Engineer: What catches the eye on this target is a tyrosine on a helix with a proline right after it: a flat aromatic ring beside a rigid nonpolar one. The target is a DUF6817 domain-containing protein from Tsukamurella, and the binder is a 63-residue minibinder.
Target sequence: MEAGTEWLDSHGAGRVAHPGGTLRDHLLRVADRLAAWRLPQTVQAAGLTHAAYGTAGFDDGLIPFTARDELRAVIGEDAENVVYQYGACDRSTSYPQFPGRAPFVLKDRFTGRELTLTDAETRAFVALTFANEIDVMQHNSALAQQHGNTLHALALTSQHWLPPAAHPDLPLLLAG
Starting binder: MSERKRELLRAPLRALRRVAKERGLSGDNPKEYKEMREFFQSIGFEVSEKEFQEELKEVKKEE

The predicted pose of the binder on its target:
């Protein structure tokens, strides 16, 4: 976690605006939520650095997707795999799979190839997604009004991927 | 629309209707379906109102 935070600072995450403050603030809150859900430190590190390669339709990321060795050296390969999968995915192909029971098959927007996730990687992907969405909905009331109900329903249909500790937080997707 | 796109739409529709029924709701809330279609469009999953209603109708037949 400390090495990941230092890495974020060296790449200017504290100077990027984001709902609720800065990108750094957002990333720390997401990592803290994954820790509160009792997820492994690899998943927490992935949450902390999940914006490294950007998010489809939102931002360009902190490093190019071809510089994976840099991030692997900071957070380890397992955590970096989750970060890559999250940055490479197209939400239009991932979100429809959330209610299902099969591990995810994602379209990699960077390479055009398919990414077949393991069961553990699918659980990490879903947990990261909702930890991120909860943070965004809590800090952007307009988005919560527009999408909170649908995201909450999707999260309820996807509970089988989530640790029990996440379940009480799912109502936080709703507009307050 | 393609069979793949149709299945990608039906799977979440089935699941959302199942959750609504488990929570004691009718599962026929027009506002909920409008919001859901708008959400899918916001993430790049383009579907017309006609296509959406056709797939919702087919999902309801399965129940």
């Amino acid at each position: 976690m400390e090495a990941g935070t230092e890495w974020l600072d060296s790449h200017g995450a504290g100077r990027v605006a984001h709902p609720g403050g800065t990108l750094r603030d957002h990333l720390l809150r997401v990592a803290d939520r994954l820790a509160a859900w009792r997820l492994p430190q690899t998943v927490q590190a992935a949450g902390l650095t999940h914006a490294a390669y950007g998010t489809a339709g939102f931002d360009d990321g902190l490093i190019p997707f071809t510089a994976r060795d840099e991030l692997r050296a900071v957070i380890g390969e397992d955590a970096e795999n989750v970060v890559y999968q999250y940055g490479a995915c197209d939400r239009s192909t991932s979100y429809p799979q959330f209610p299902g029971r099969a591990p995810f098959v994602l379209k990699d927007r960077f390479t055009g190839r398919e990414l077949t996730l393991t069961d553990a990687e699918t659980r990490a992907f879903v947990a990261l997604t909702f930890a991120n969405e909860i943070d965004v909905m809590q800090h952007n009331s307009a988005l919560a009004q527009q999408h909170g109900n649908t995201l909450h329903a999707l999260a309820l249909t996807s509970q089988h991927w989530l640790p029990p500790a996440a379940h009480p937080d799912l109502p936080l997707l709703l507009a307050g | 629309m393609s069979e793949r796109k149709r299945e990608l739409l039906r799977a979440p529709l089935r699941a959302l209707r199942r959750v609504a029924k488990e929570r004691g709701l009718s599962g026929d809330n027009p506002k909920e379906y409008k919001e859901m279609r708008e959400f899918f469009q916001s993430i790049g999953f383009e579907v017309s109102e006609k296509e959406f209603q056709e797939e919702l109708k087919e999902v309801k037949k399965e129940e």

Analyst: Those two are Tyr95 and Pro96. Around them lie Arg91 and Ser92 on one side, Pro99 nearby, and a second stretch from Gln145 to Thr157 that mixes polar and nonpolar residues. The binder covers this with its first two helices. No measured affinities support anything said here: structures and outcomes alike are computed.

Engineer: Start with binder Ile43, on helix 2, which packs against target Arg91, Ser92 and Tyr95. Classify the effect of Ile43Val on predicted affinity: enhancing, neutral or detrimental?

Analyst: Detrimental, by a plain margin, so the starting design stays the running best. Val43 keeps Arg91 and Tyr95 and pairs backbone to backbone with Ser92, but no longer packs on that serine. The smaller side chain probably fills the spot less well.

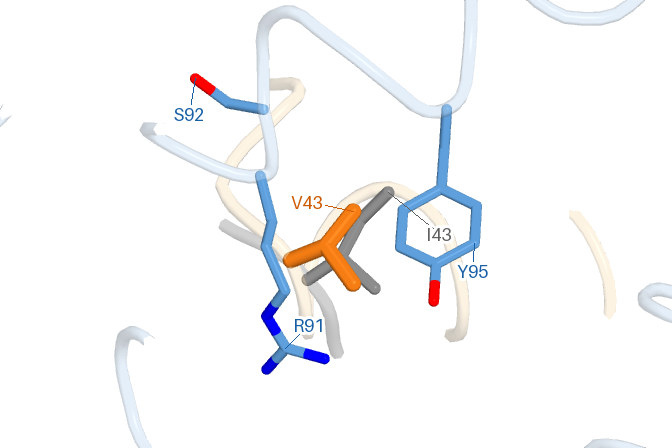
Ile43Val with the old side chain in gray, the new one in orange, and target residues Arg91, Ser92 and Tyr95 in blue. Only one of the repeated predictions is pictured each time, with dashes for its possible hydrogen bonds; the text counts only contacts that most of the models share.

Engineer: Next, Glu35 on helix 2, which hydrogen-bonds to target Asn149. If the running best acquires Glu35Asn, which way would binding move?

Analyst: Upward, and by a large predicted margin; Asn35 joins the running best. It loses the bond to Asn149 and makes only light contact with Gln145, Gln146, His147 and Thr150. The modelled pose shifts: binder Arg4 now reaches Gln97, and Ala11 takes over Pro99 and Thr157 from Ala15. A shorter side chain may let the helices settle differently, though the contacts at position 35 alone don't explain the gain.

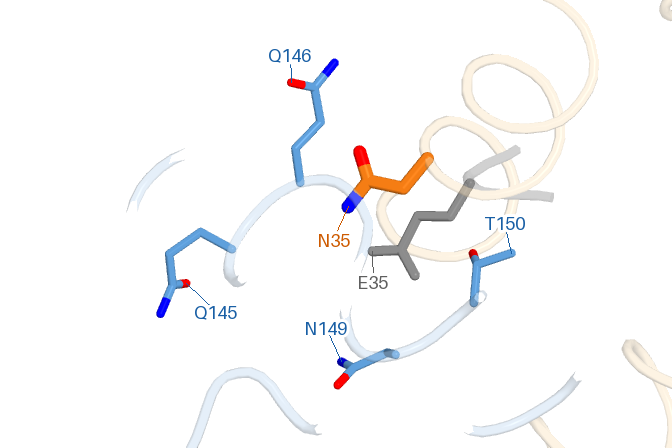
Glu35Asn, with target residues Gln145, Gln146, Asn149 and Thr150.

Engineer: Now a triple variant: Glu7Lys, Ile43Arg and Gln53Met. Glu7, on helix 1, touches Pro99. Ile43 packs on Arg91 and Tyr95 and pairs through its backbone with Ser92. Gln53, on helix 3, has no steady contact. How do these mutations alter the interaction?

Analyst: It is predicted to be greatly diminished, and the running best is unchanged. Arg43 forms a salt bridge with target Glu133 but sits close to Arg91, and two like charges repel. That may be the main cost, but three mutations came together, so the blame can't be assigned. Lys7 and Met53 find no steady partner, and Arg4 swaps Gln97 for a salt bridge with Glu114.

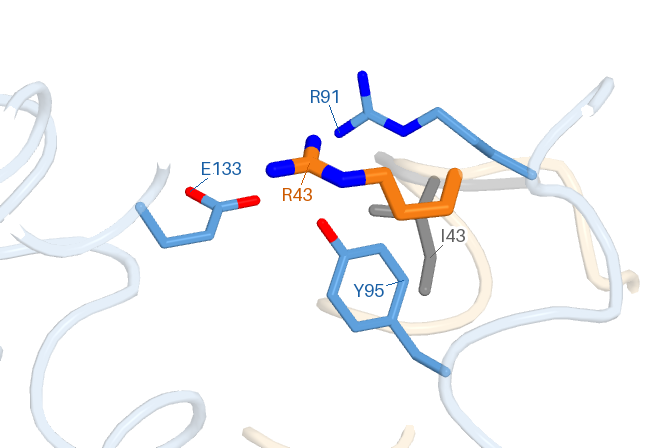
Ile43Arg, with target residues Arg91, Tyr95 and Glu133.

Engineer: Back to position 35, where Asn35 lightly touches Gln145, Gln146, His147 and Thr150. Suppose Asn35Gln were introduced. What would happen to binding?

Analyst: It would probably weaken a great deal, so Asn35 stays. Gln35 restores a hydrogen bond to Asn149, yet Arg4 loses Gln97 and Ala11 loses Thr157. Gln is uncharged like Asn but as long as the original Glu, so length looks more important here than charge.

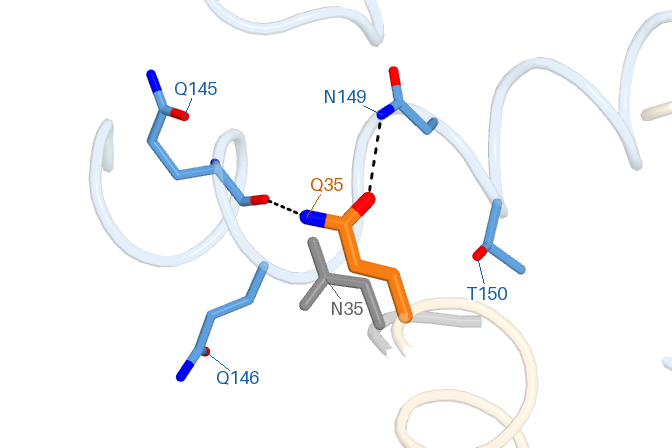
Asn35Gln, with target residues Gln145, Gln146, Asn149 and Thr150.

Engineer: Glu38, also on helix 2, grazes target Gln146. Will Glu38Met let the binder engage the target more strongly?

Analyst: No, far less strongly, by prediction; Glu38 is kept. Met38 has no steady contact, and elsewhere Arg4 loses Gln97 and Val19 loses His152. A nonpolar side chain probably has little to offer a polar glutamine.

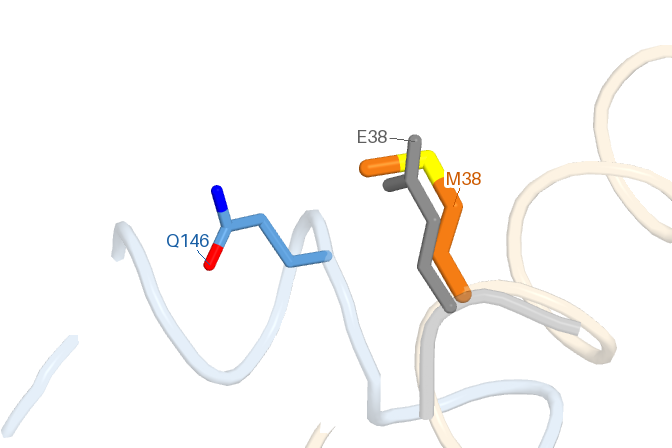
Glu38Met, with target residue Gln146.

Engineer: Same residue, same light contact with Gln146, but a branched side chain. Classify Glu38Leu: enhancing, neutral or detrimental?

Analyst: Detrimental, again with a large predicted loss, and Glu38 remains. Leu38 also finds no steady partner. Val19 gains Leu156 and Phe45 gains Ser92, while Arg4 loses Gln97. The mismatch between a nonpolar group and Gln146 is again the likely reason.

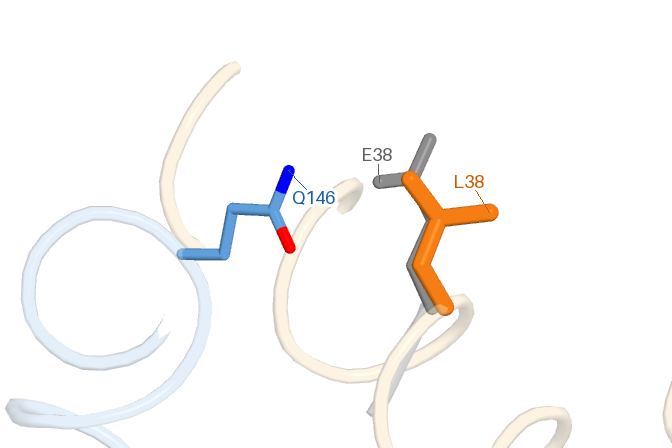
Glu38Leu, with target residue Gln146.

Engineer: Phe39, on helix 2, packs against Tyr95, His147, Thr150 and Leu151. If the running best acquires Phe39Gln, which way does binding move?

Analyst: Downward, most likely, and far; Phe39 stays. The model no longer settles on a trustworthy placement, so new contacts can't be read. The polar replacement gives up an aromatic ring that sat among four target residues, which probably matters.

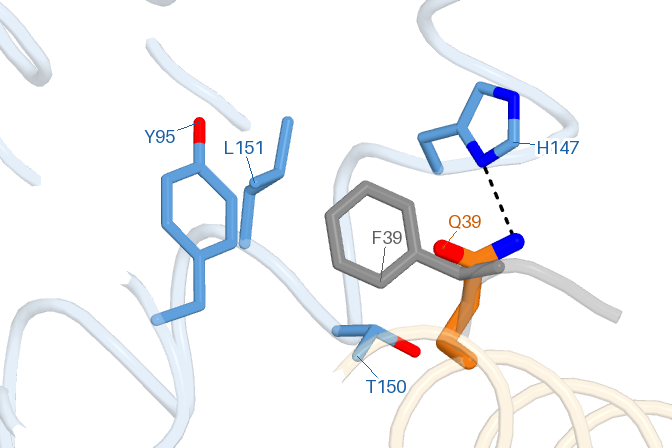
Phe39Gln, with target residues Tyr95, His147, Thr150 and Leu151.

Engineer: Then keep position 39 nonpolar. Phe39 has the same four partners as before. How does Phe39Ile alter the interaction?

Analyst: The interaction is predicted to be greatly diminished, and Phe39 stays once more. Placement is again unreliable. Since isoleucine is nonpolar too, greasiness alone seems insufficient; the size or aromaticity of phenylalanine is probably needed.

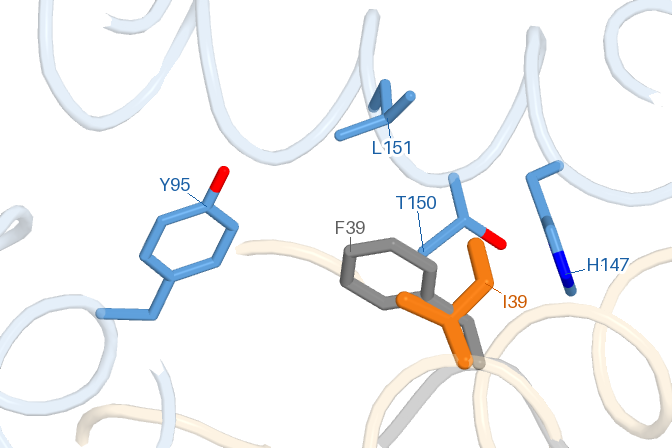
Phe39Ile laid onto the earlier design's pose, with target residues Tyr95, His147, Thr150 and Leu151.

Engineer: Another triple: Glu7Leu, Arg18Tyr and Phe45Trp. Glu7 packs on Pro99, Arg18 on helix 1 brushes Leu156, and Phe45, in the loop after helix 2, packs on Pro96. Suppose all three went in?

Analyst: Probably little change at all, so the running best stands. Leu7 only grazes Pro99, and Tyr18 and Trp45 have no steady contacts. The contacts don't explain why losing Pro96 at position 45 costs nothing; effects within the trio could cancel.

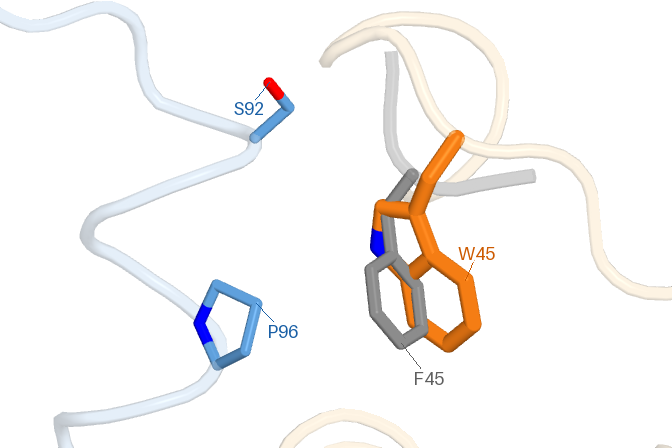
Phe45Trp, with target residues Ser92 and Pro96.

Engineer: Next, Pro12Gly, Arg23Ile and Glu32Ile together. On helix 1, Pro12 packs on Ala153 and Arg23 grazes Leu174. On helix 2, Glu32 packs on and hydrogen-bonds to Asn149. Will this variant engage the target more strongly?

Analyst: No, far less strongly, the predictions say, and none of the three is adopted. No dependable pose emerges. Isoleucine can't replace the side-chain hydrogen bond of Glu32, which may contribute, but the trio can't be separated.

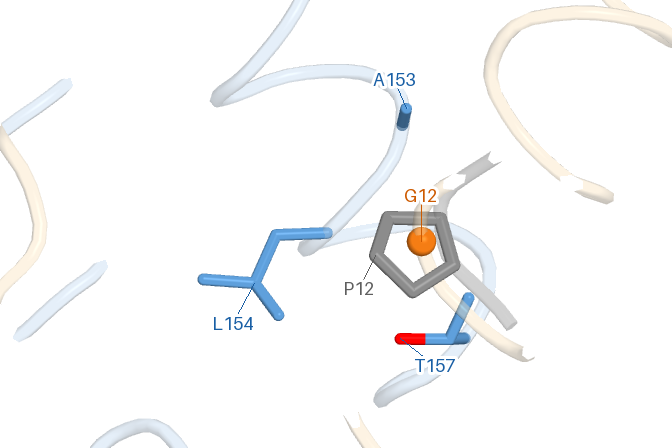
Pro12Gly laid onto the earlier design's pose, with target residues Ala153, Leu154 and Thr157.

Engineer: And Ala15Leu, Glu38Tyr and Ile43Asp? Ala15, on helix 1, packs on Ala153 and Leu156; Glu38 lightly meets Gln146; Ile43 packs on Arg91 and Tyr95 and pairs with Ser92 through its backbone. Enhancing, neutral or detrimental?

Analyst: Detrimental, with a large predicted drop; the running best is untouched. The pose can't be trusted. Asp43 would bring a charge opposite to Arg91's, but also gives up a nonpolar side chain near Tyr95. Which mutation does the damage remains open.

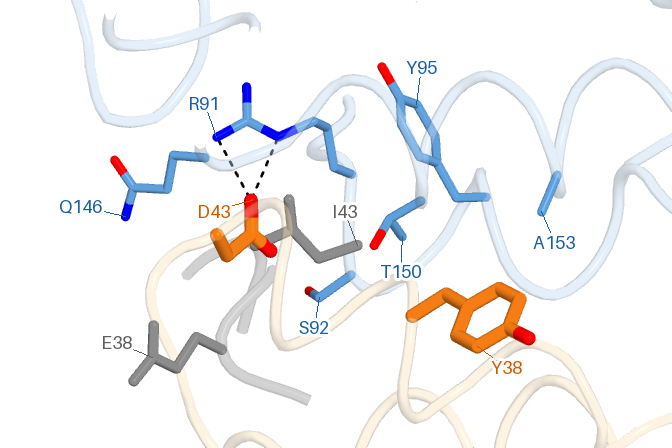
Ile43Asp and Glu38Tyr, with target residues Arg91, Ser92, Tyr95, Gln146, Thr150 and Ala153.

Engineer: Met36, on helix 2, packs on target Thr150. With Met36Asn, which direction would binding move?

Analyst: Downward, most likely, by a plain margin, so Met36 stays. Asn36 hydrogen-bonds to Thr150, but the pose shifts: Arg4 loses Gln97, and Ala11 gives Pro99 and Thr157 back to Ala15. The polar contact probably doesn't make up for the lost nonpolar bulk.

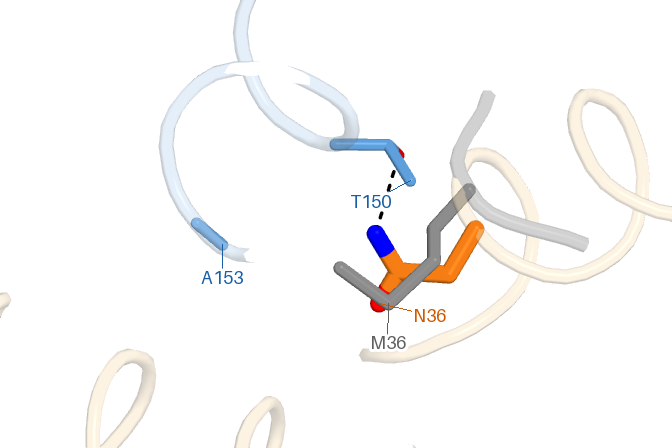
Met36Asn, with target residues Thr150 and Ala153.

Engineer: Leu8, on helix 1, packs on Tyr95 and Pro96. How does Leu8Phe alter the interaction?

Analyst: It is predicted to be plainly enhanced, and Phe8 joins the running best. Phe8 keeps both partners and adds Pro99 and Leu154, while Pro12 loses its packing on Ala153. A larger aromatic side chain likely covers more of this nonpolar patch.

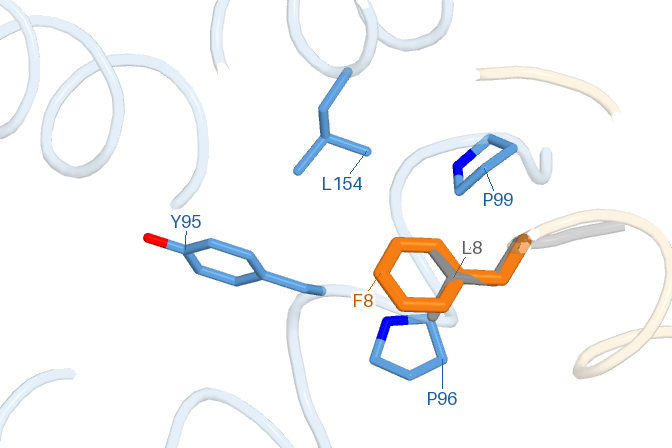
Leu8Phe, with target residues Tyr95, Pro96, Pro99 and Leu154.

Engineer: Now Glu7Arg, Pro12Leu and Gly27Pro. Glu7 grazes Pro99; Pro12 lightly meets Ala153, Leu154 and Thr157; Gly27, in the loop between helices 1 and 2, touches nothing steadily. Suppose they were introduced together?

Analyst: Binding would likely improve, by a plain margin, and all three carry forward. Leu12 now packs firmly on Ala153 and Leu154, nonpolar against nonpolar, which may help. Arg7 and Pro27 have no steady contacts, and Ala15 loses Leu156. No mutation can be credited alone.

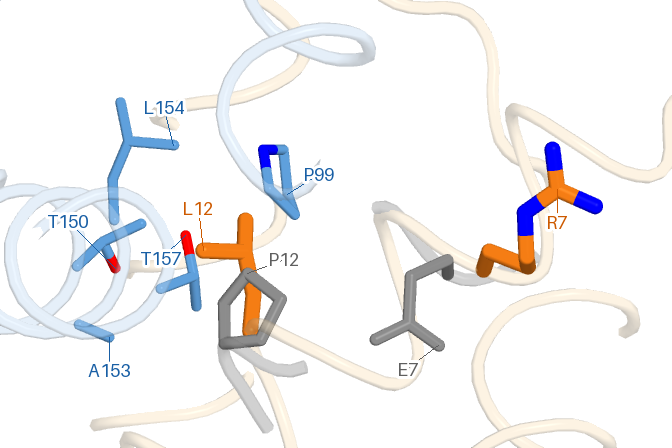
Pro12Leu and Glu7Arg, with target residues Pro99, Thr150, Ala153, Leu154 and Thr157.

Engineer: In this new background Met36 still packs on Thr150. Will Met36Asn let the binder engage more strongly here?

Analyst: No, far less strongly, as modelled, so Met36 holds. Asn36 only skims Thr150, without the earlier hydrogen bond, and Ala11 loses Thr157. The shorter, polar side chain again seems a poor substitute.

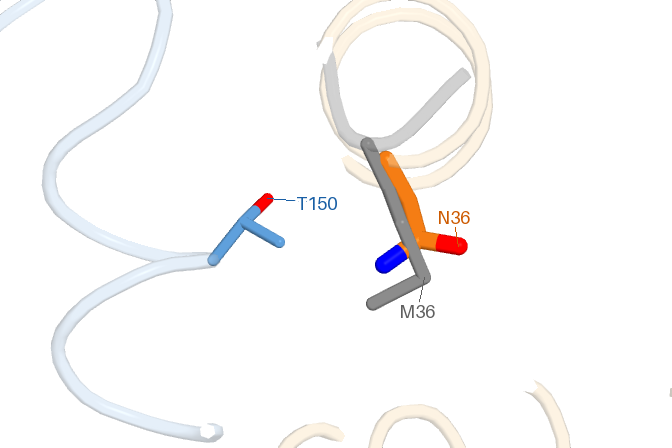
Met36Asn in the newer background, with target residue Thr150.

Engineer: Leu12 packs on Ala153 and Leu154. Classify Leu12Tyr: enhancing, neutral or detrimental?

Analyst: Detrimental, with a large predicted loss; Leu12 stays. Tyr12 packs on Ala153 and Thr150 and hydrogen-bonds to Thr150, but leaves Leu154. Met36 loses Thr150, Asn35 loses Gln146, and Leu16 trades Asn149 for Ala153. The bulkier side chain probably crowds its neighbors out.

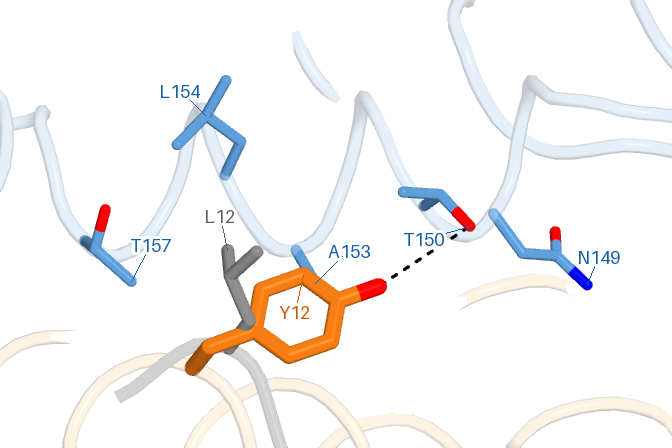
Leu12Tyr, with target residues Asn149, Thr150, Ala153, Leu154 and Thr157.

Engineer: Ile43 still packs on Arg91 and Tyr95, with its backbone paired to Ser92. If the running best acquires Ile43Val, where does binding go?

Analyst: Probably nowhere; it is predicted to stay flat, and Ile43 is retained. Val43 keeps Arg91 and the backbone pairing but loses Tyr95, and Arg4 loses Gln97. The contacts don't explain why this is tolerated here when the same mutation cost affinity in the starting design.

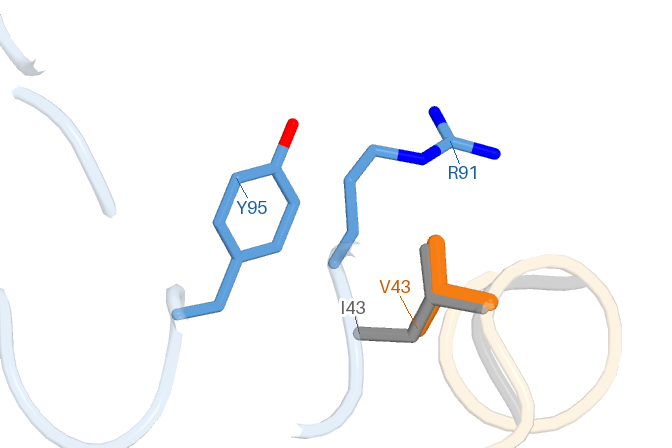
Ile43Val in the newer background, with target residues Arg91 and Tyr95.

Engineer: Phe39 still packs on Tyr95, His147, Thr150 and Leu151. How does Phe39Lys alter the interaction?

Analyst: It is greatly diminished, by prediction, and Phe39 stays. The placement is unreliable again. A charged, non-aromatic side chain probably suits this partly nonpolar pocket badly.

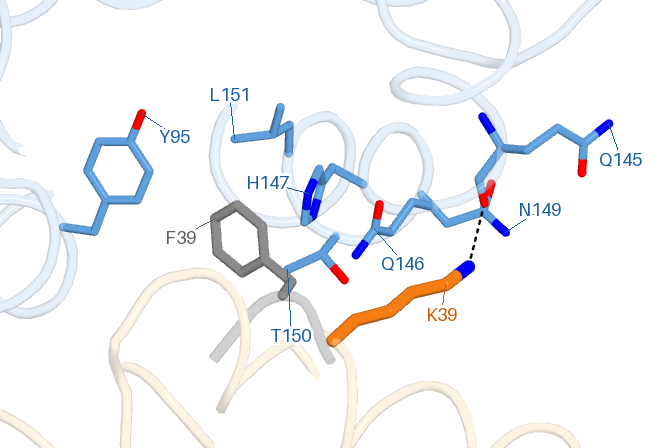
Phe39Lys, with target residues Tyr95, Gln145, Gln146, His147, Asn149, Thr150 and Leu151.

Engineer: So which design comes out best overall?

Analyst: The one carrying Glu35Asn, Leu8Phe, Glu7Arg, Pro12Leu and Gly27Pro, predicted to bind far better than the start.
Best design: MSERKRRFLRALLRALRRVAKERGLSPDNPKEYKNMREFFQSIGFEVSEKEFQEELKEVKKEE

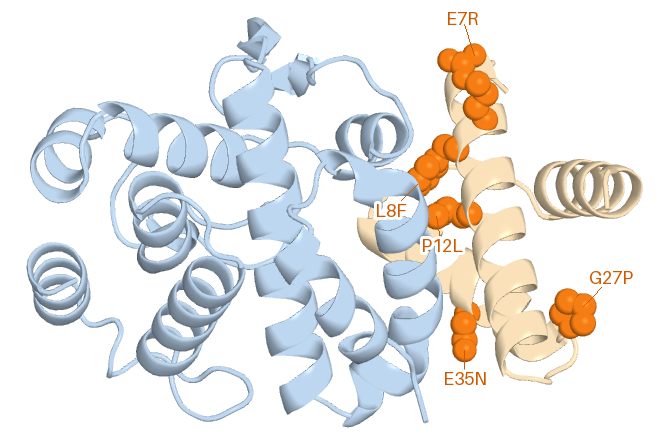
The whole final complex, with the target in pale blue, the binder in pale orange, and the side chains that differ from the start as orange spheres.

Engineer: What does this target want from a binder?

Analyst: The predictions favor an aromatic anchor on each helix. Phe39 sits among Tyr95, His147, Thr150 and Leu151, and glutamine, isoleucine and lysine all fail there. Phe8 covers Tyr95, Pro96, Pro99 and Leu154 better than leucine does. Beside them, keep Met36 on Thr150, since asparagine loses in both backgrounds. Leucine at 12 suits Ala153 and Leu154, though it arrived with two other mutations; tyrosine there is too much.

Facing the polar stretch, position 35 wants short, uncharged asparagine rather than the longer Glu or Gln, even though both of those bond to Asn149. Glu38 should stay polar toward Gln146: methionine and leucine both cost heavily. Glu32, bonded to Asn149, is worth keeping, though its loss was tested only in company. At 43, beside Arg91, a nonpolar isoleucine is the safe choice; valine ranges from worse to neutral, and the charged replacements appear only in losing triples. Above all, avoid judging a mutation by one new hydrogen bond: here, several variants gain one and are still predicted to bind worse.